The binder covers a mostly helical, largely nonpolar surface on a gammaproteobacterial metalloregulator, a transcription factor of the ArsR/SmtB family. Stretches near the two ends of the target chain form this surface.

Target sequence: MADDIPLFSQAQQAANLLKTLSHPQRLLILCMLIDRPGTEAGELSQKSGLSPSATSQHLARMKSEGLIESTREARYVRYQIKDHAVHAIIATLKQLYCPGE

Starting minibinder, 89 residues: SNNMAGLTPEEKKLFRTLIVALGFLILAVESKDKKEKRGYLATARRLVRFVYKKNPKIAKKMLREMKKEGGPKEMIKAYKKFVKEAAAQ

Binder helix 1 lies along target residues Leu7 to Lys19 and reaches Thr92 and Leu93. Helix 2 meets target Gln95 to Tyr97, while helices 3 and 4 gather around target Leu7 and Phe8. All structures and binding changes here come from a prediction model, not from measurement. Each mutant is made from and compared with the baseline, the best binder so far.

The first mutant changes isoleucine 19 to tyrosine, phenylalanine 24 to tyrosine and glycine 71 to glutamate, and is predicted to be deleterious. Binder Ile19 originally rests against target Met1, Leu7 and Gln10, and binder Phe24 against Leu18 and Leu93. The mutant cannot be placed reliably, so the cause stays open.

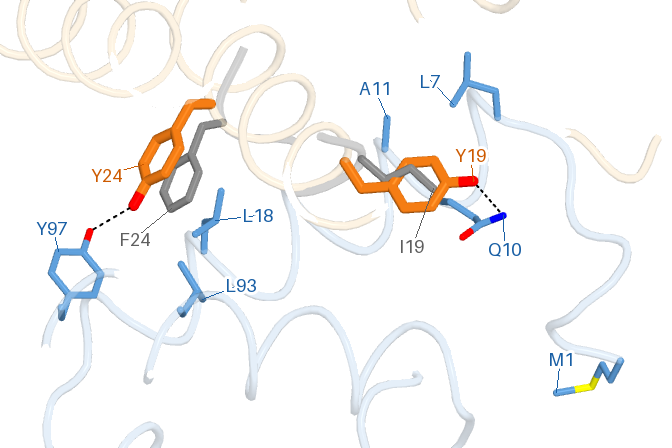
Isoleucine 19 and phenylalanine 24 to tyrosine near target Leu7, Gln10, Leu18 and Leu93, with old side chains gray, new ones orange and target residues blue. Dashes in these pictures mark polar contacts in a single prediction; the description keeps to bonds found in a majority of the models.

With arginine 16 to isoleucine, glycine 23 to serine and glutamate 30 to arginine, predicted affinity falls. The pose is uncertain, but the replacements remove the salt-bridge partners of target Asp3 and Lys19. Serine may also crowd target Ala11, Ala14 and Ala15.

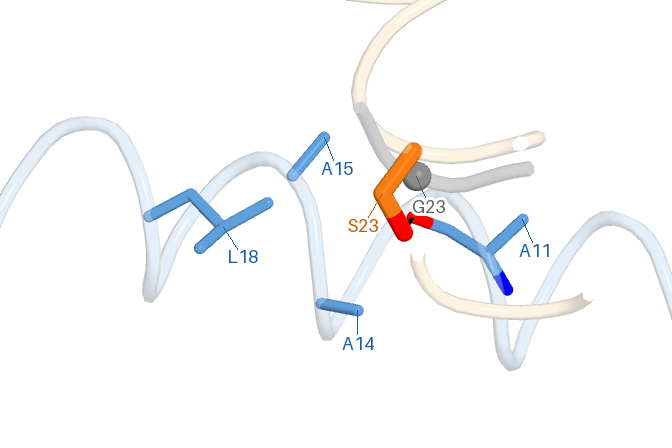
Glycine 23 to serine beside target Ala11, Ala14, Ala15 and Leu18.

Combining phenylalanine 24 to histidine, arginine 46 to histidine and glutamate 65 to methionine is predicted to be neutral, and the baseline stands. Binder His24 keeps target Leu18 and trades Leu93 for a hydrogen bond to Tyr97, while position 46 lets go of target Leu96 and Tyr97. Gains and losses may cancel.

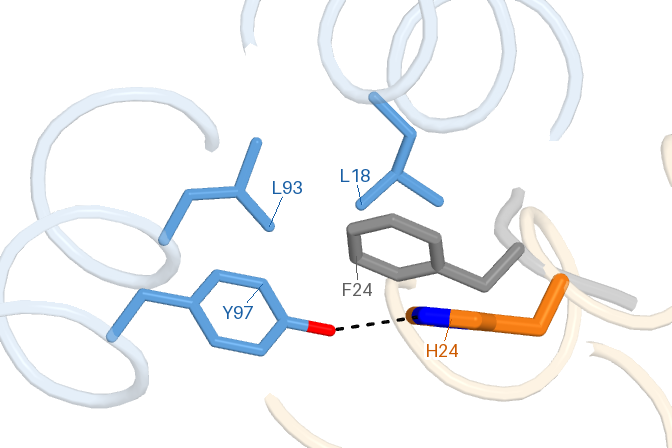
Phenylalanine 24 to histidine with target Leu18, Leu93 and Tyr97.

Threonine 17 to histidine, phenylalanine 24 to tyrosine and isoleucine 26 to valine, all in helix 1, are together predicted to stabilize the complex. Binder His17 adds a hydrogen bond to target Thr92, the tyrosine preserves the ring's leucine contacts, and the smaller valine keeps target Ala11 and Ala15 while releasing Gln12. No replacement can be credited alone, and all three enter the baseline.

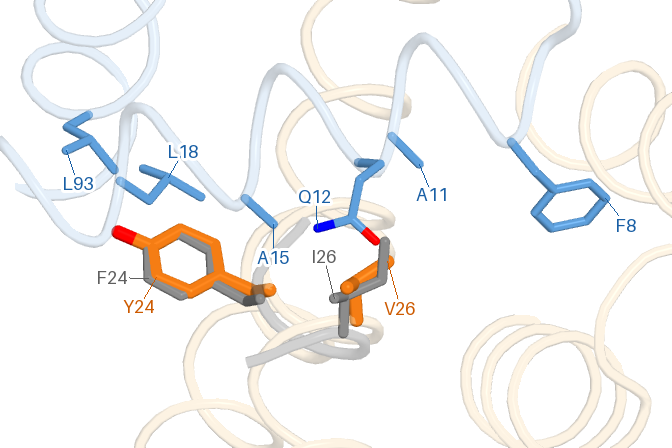
Isoleucine 26 to valine and phenylalanine 24 to tyrosine near target Ala11, Ala15, Leu18 and Leu93.

In helix 2, glycine 39 to alanine with threonine 43 to glutamate is predicted to be beneficial, and both are kept. Binder Ala39 has no lasting target contact and Glu43 only grazes target Tyr97, so direct contacts explain little. Both favor a helix more than their predecessors and may steady the fold. Elsewhere, binder His17 and Val20 gain contact with target Leu96, and Val20 with target Leu93.

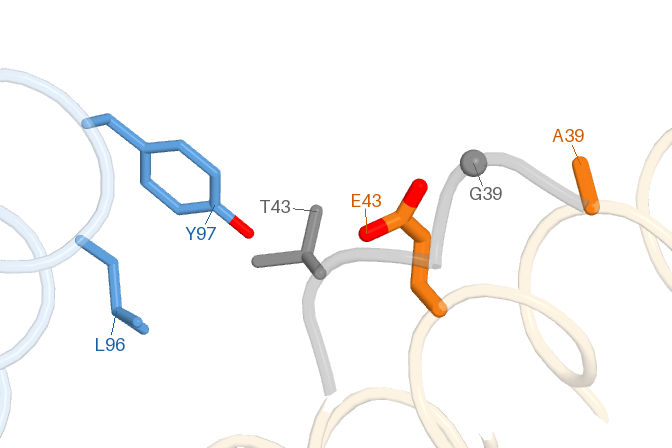
Threonine 43 to glutamate and glycine 39 to alanine, with target Leu96 and Tyr97.

Valine 20 to methionine, leucine 22 to tryptophan, glutamate 65 to tyrosine and glutamate 69 to tyrosine make predicted affinity fall sharply. No dependable pose emerges. Larger side chains may not fit where binder Val20 meets target Thr92, Leu93 and Leu96, or where binder Leu22 meets Leu7 and Ala11.

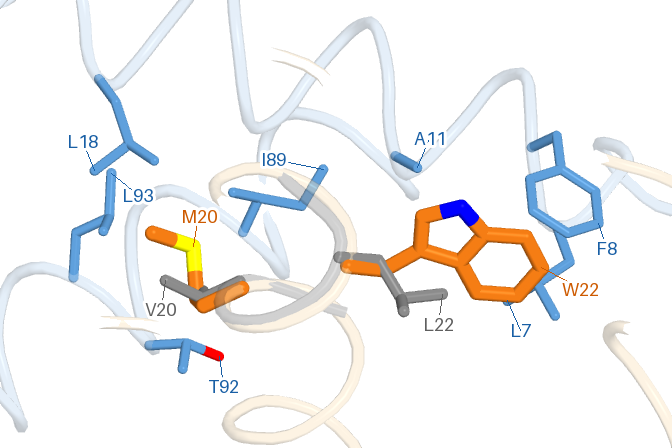
Valine 20 to methionine and leucine 22 to tryptophan, overlaid on the earlier pose near target Leu7, Ala11, Thr92 and Leu93.

Changing valine 26 to isoleucine and glutamate 43 to threonine is predicted to destabilize the complex. The isoleucine regains target Gln12, but binder His17 and Val20 lose target Leu96. Binder Arg16 recovers its salt bridge to target Asp3, apparently without compensating.

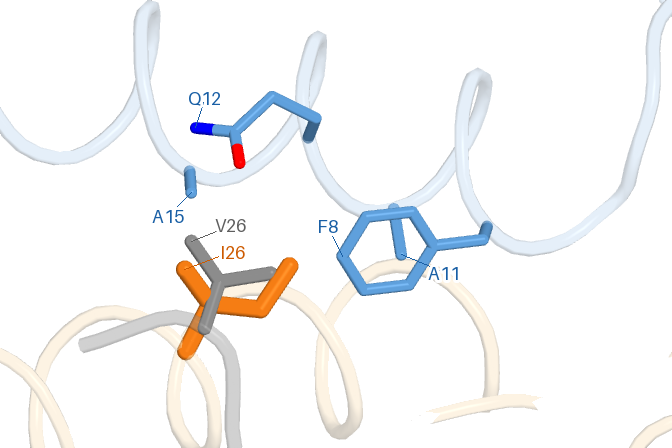
Valine 26 to isoleucine beside target Ala11, Gln12 and Ala15.

A mutant with serine 1 to alanine, leucine 22 to aspartate and methionine 75 to leucine is predicted to be strongly deleterious. Its placement is unreliable, but burying a charge against nonpolar target Leu7 and Ala11 would plausibly be costly. Replacing binder Met75 may also disturb the contact with target Phe8.

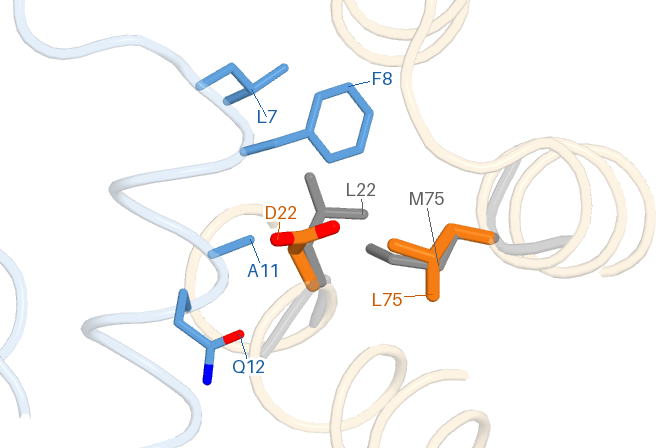
Leucine 22 to aspartate and methionine 75 to leucine, overlaid on the earlier pose near target Leu7, Phe8 and Ala11.

After arginine 16 to phenylalanine, leucine 27 to valine and leucine 47 to methionine, predicted affinity falls. The phenylalanine engages target Ala88 and Ile89, and the methionine retains Leu96. Binder Val27, however, keeps target Ala15 but loses Leu18 and Lys19, suggesting that this position needs leucine's reach.

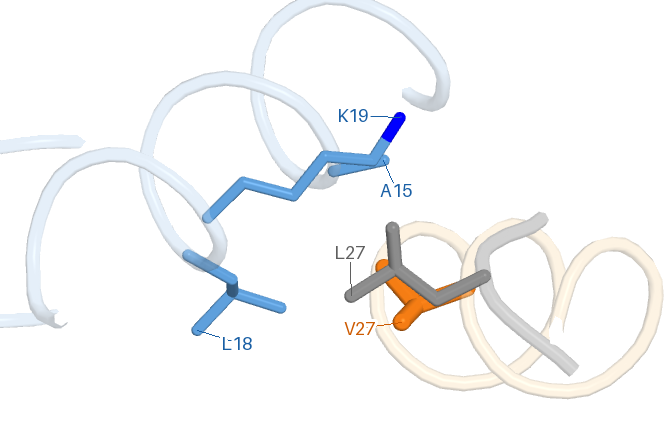
Leucine 27 to valine with target Ala15, Leu18 and Lys19.

Glutamate 69 to glutamine with glycine 70 to lysine is predicted to be neutral and is not adopted. Binder Gln69 still hydrogen-bonds to the backbone of target Leu7, so the charge seems dispensable. Binder Lys70, in a loop, finds no stable partner on the target.

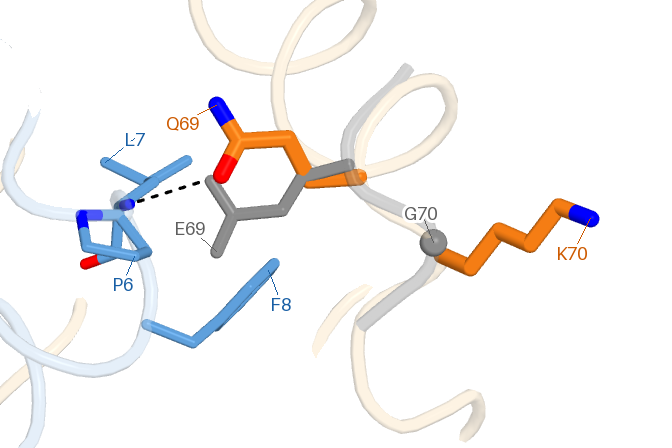
Glutamate 69 to glutamine and glycine 70 to lysine near target Pro6, Leu7 and Phe8.

Phenylalanine 15 to tryptophan, arginine 16 to lysine, tyrosine 24 to phenylalanine and glutamate 43 to valine are predicted to destabilize the complex greatly. In the baseline, binder Tyr24 hydrogen-bonds to target Tyr97, which phenylalanine's side chain cannot do. Valine may also weaken helix 2, and binder His17 and Val20 again lose target Leu96.

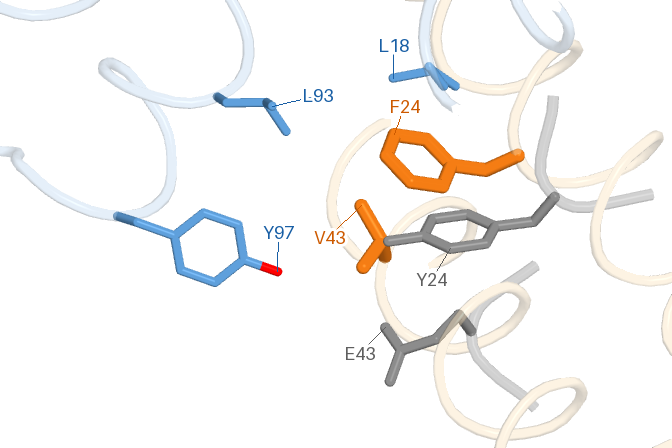
Tyrosine 24 to phenylalanine and glutamate 43 to valine with target Leu18, Leu93 and Tyr97.

The next mutant carries asparagine 2 to leucine, lysine 13 to histidine, arginine 46 to threonine and leucine 47 to methionine, and is predicted to be deleterious. Binder His13 gains a hydrogen bond to target Gln95 and only glancing contacts disappear, so the contacts do not explain the result.

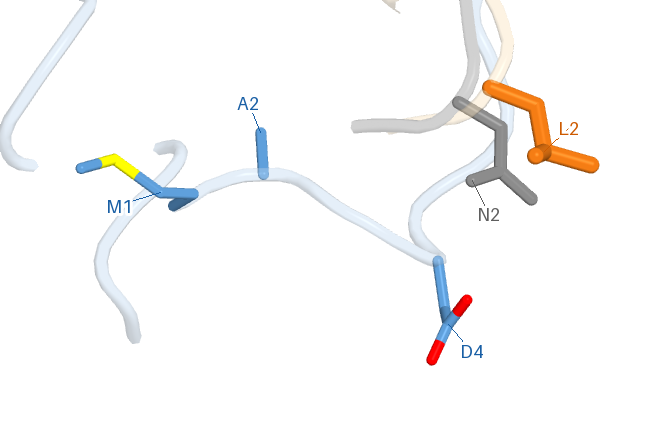
Asparagine 2 to leucine near target Met1, Ala2 and Asp4.

With serine 1 to asparagine, glutamate 43 to methionine, glutamate 69 to aspartate and proline 72 to glutamate, predicted affinity falls. The shorter Asp69 of the binder keeps its hydrogen bonds to the target backbone, but positions 69 and 72 both loosen around target Phe8. Uncovering that ring may outweigh the methionine's closer contact with target Tyr97.

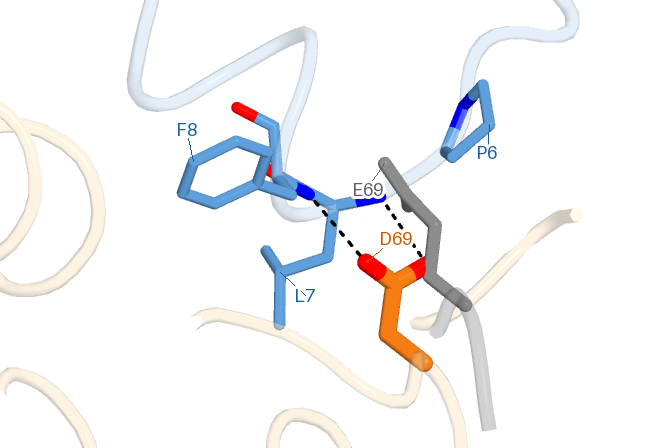
Glutamate 69 to aspartate beside target Pro6, Leu7 and Phe8.

Arginine 16 to serine, isoleucine 19 to leucine, asparagine 55 to aspartate and glutamate 69 to glutamine come next, and predicted affinity rises. Binder Ser16 settles against target Ala88, Leu19 keeps target Ile89 but leaves Gln10, and binder Asn3 now hydrogen-bonds to that glutamine. Binder Gln69 reaches target Ile5, though its earlier appearance in a neutral mutant suggests it is not sufficient alone. All four join the baseline.

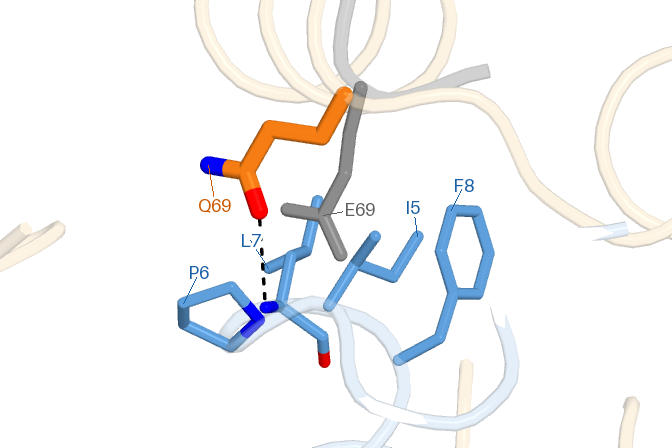
Glutamate 69 to glutamine with target Ile5, Pro6, Leu7 and Phe8.

Methionine 4 to tryptophan, valine 20 to tryptophan, valine 26 to histidine and glutamate 30 to glycine are predicted to be highly deleterious. With no trustworthy pose, crowding is only an inference: rings replace compact valines facing target Leu18, Thr92 and Leu93 on one side and Ala11 and Ala15 on the other.

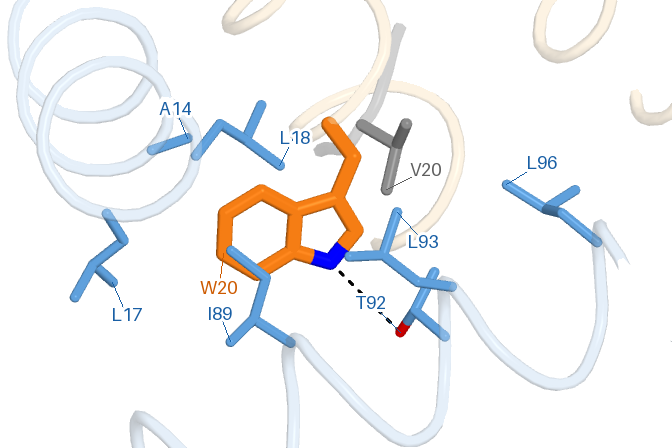
Valine 20 to tryptophan among target Leu18, Ile89, Thr92 and Leu93.

Serine 16 to alanine, leucine 27 to proline, glutamate 30 to aspartate and glutamate 43 to alanine bring a steep fall in predicted affinity. Proline loses target Leu18 and Lys19, only brushes Ala15, and probably distorts binder helix 1. Binder positions 30 and 43 also lose their faint contacts.

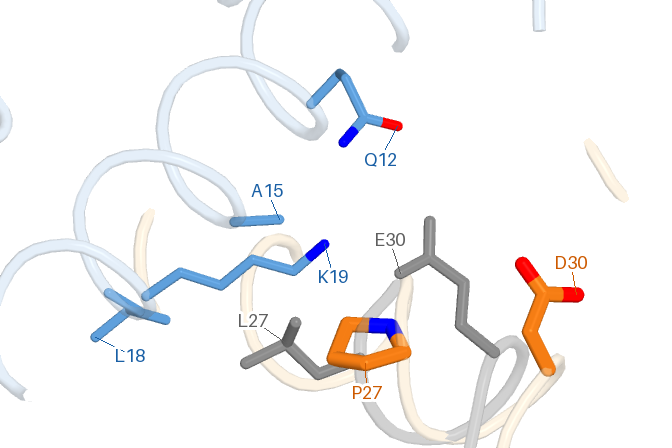
Leucine 27 to proline and glutamate 30 to aspartate near target Gln12, Ala15, Leu18 and Lys19.

Leucine 22 to methionine with lysine 73 to glutamate leaves predicted affinity about unchanged, and neither is kept. Methionine, flexible and nonpolar, covers target Leu7 and Ala11 as leucine does, while binder position 73 has no persistent target contact.

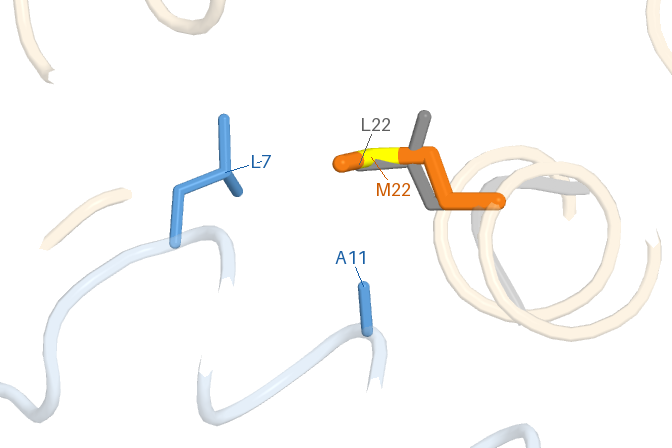
Leucine 22 to methionine against target Leu7 and Ala11.

The best design overall carries Ser16, His17, Leu19, Tyr24, Val26, Ala39, Glu43, Asp55 and Gln69. Its interface is modelled with confidence, and its predicted binding is far better than that of the starting design.

Final sequence: SNNMAGLTPEEKKLFSHLLVALGYLVLAVESKDKKEKRAYLAEARRLVRFVYKKDPKIAKKMLREMKKQGGPKEMIKAYKKFVKEAAAQ

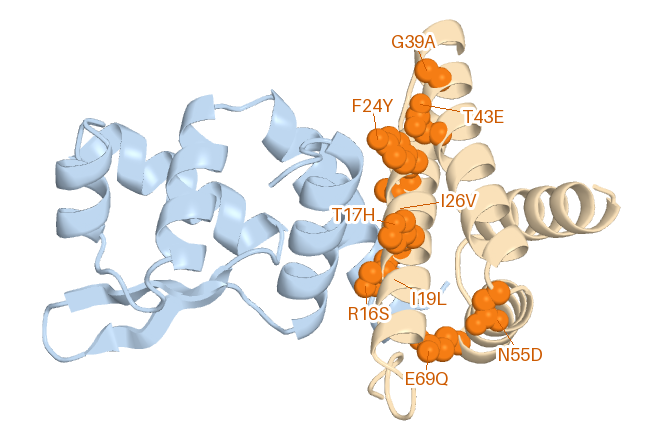
The final complex, with the target pale blue, the binder pale orange and side chains that differ from the start as orange spheres.

The predictions favor a helix 1 with modestly sized nonpolar side chains: Leu19 against target Ile89, Val20 against Leu18, Thr92 and Leu93, leucine or methionine at 22 against Leu7 and Ala11, Val26 over Ala11 and Ala15, and Leu27 reaching Leu18 and Lys19. Around this core they favor a small residue at binder position 16, His17 beside target Thr92, and a ring at 24 that can hydrogen-bond to target Tyr97. Binder Met62, Met66, Pro72 and Met75 cover target Leu7 and Phe8, with glutamine or glutamate at 69 bonding to the backbone there. Helix 2 does best with Ala39, Glu43 and Leu47, the last against target Leu96.

Since replacements always come in groups, the warnings are inferences. The predictions disfavor bulky residues at binder positions 20, 22 and 26, charge at 22, valine or proline at 27, and changes that uncover target Phe8.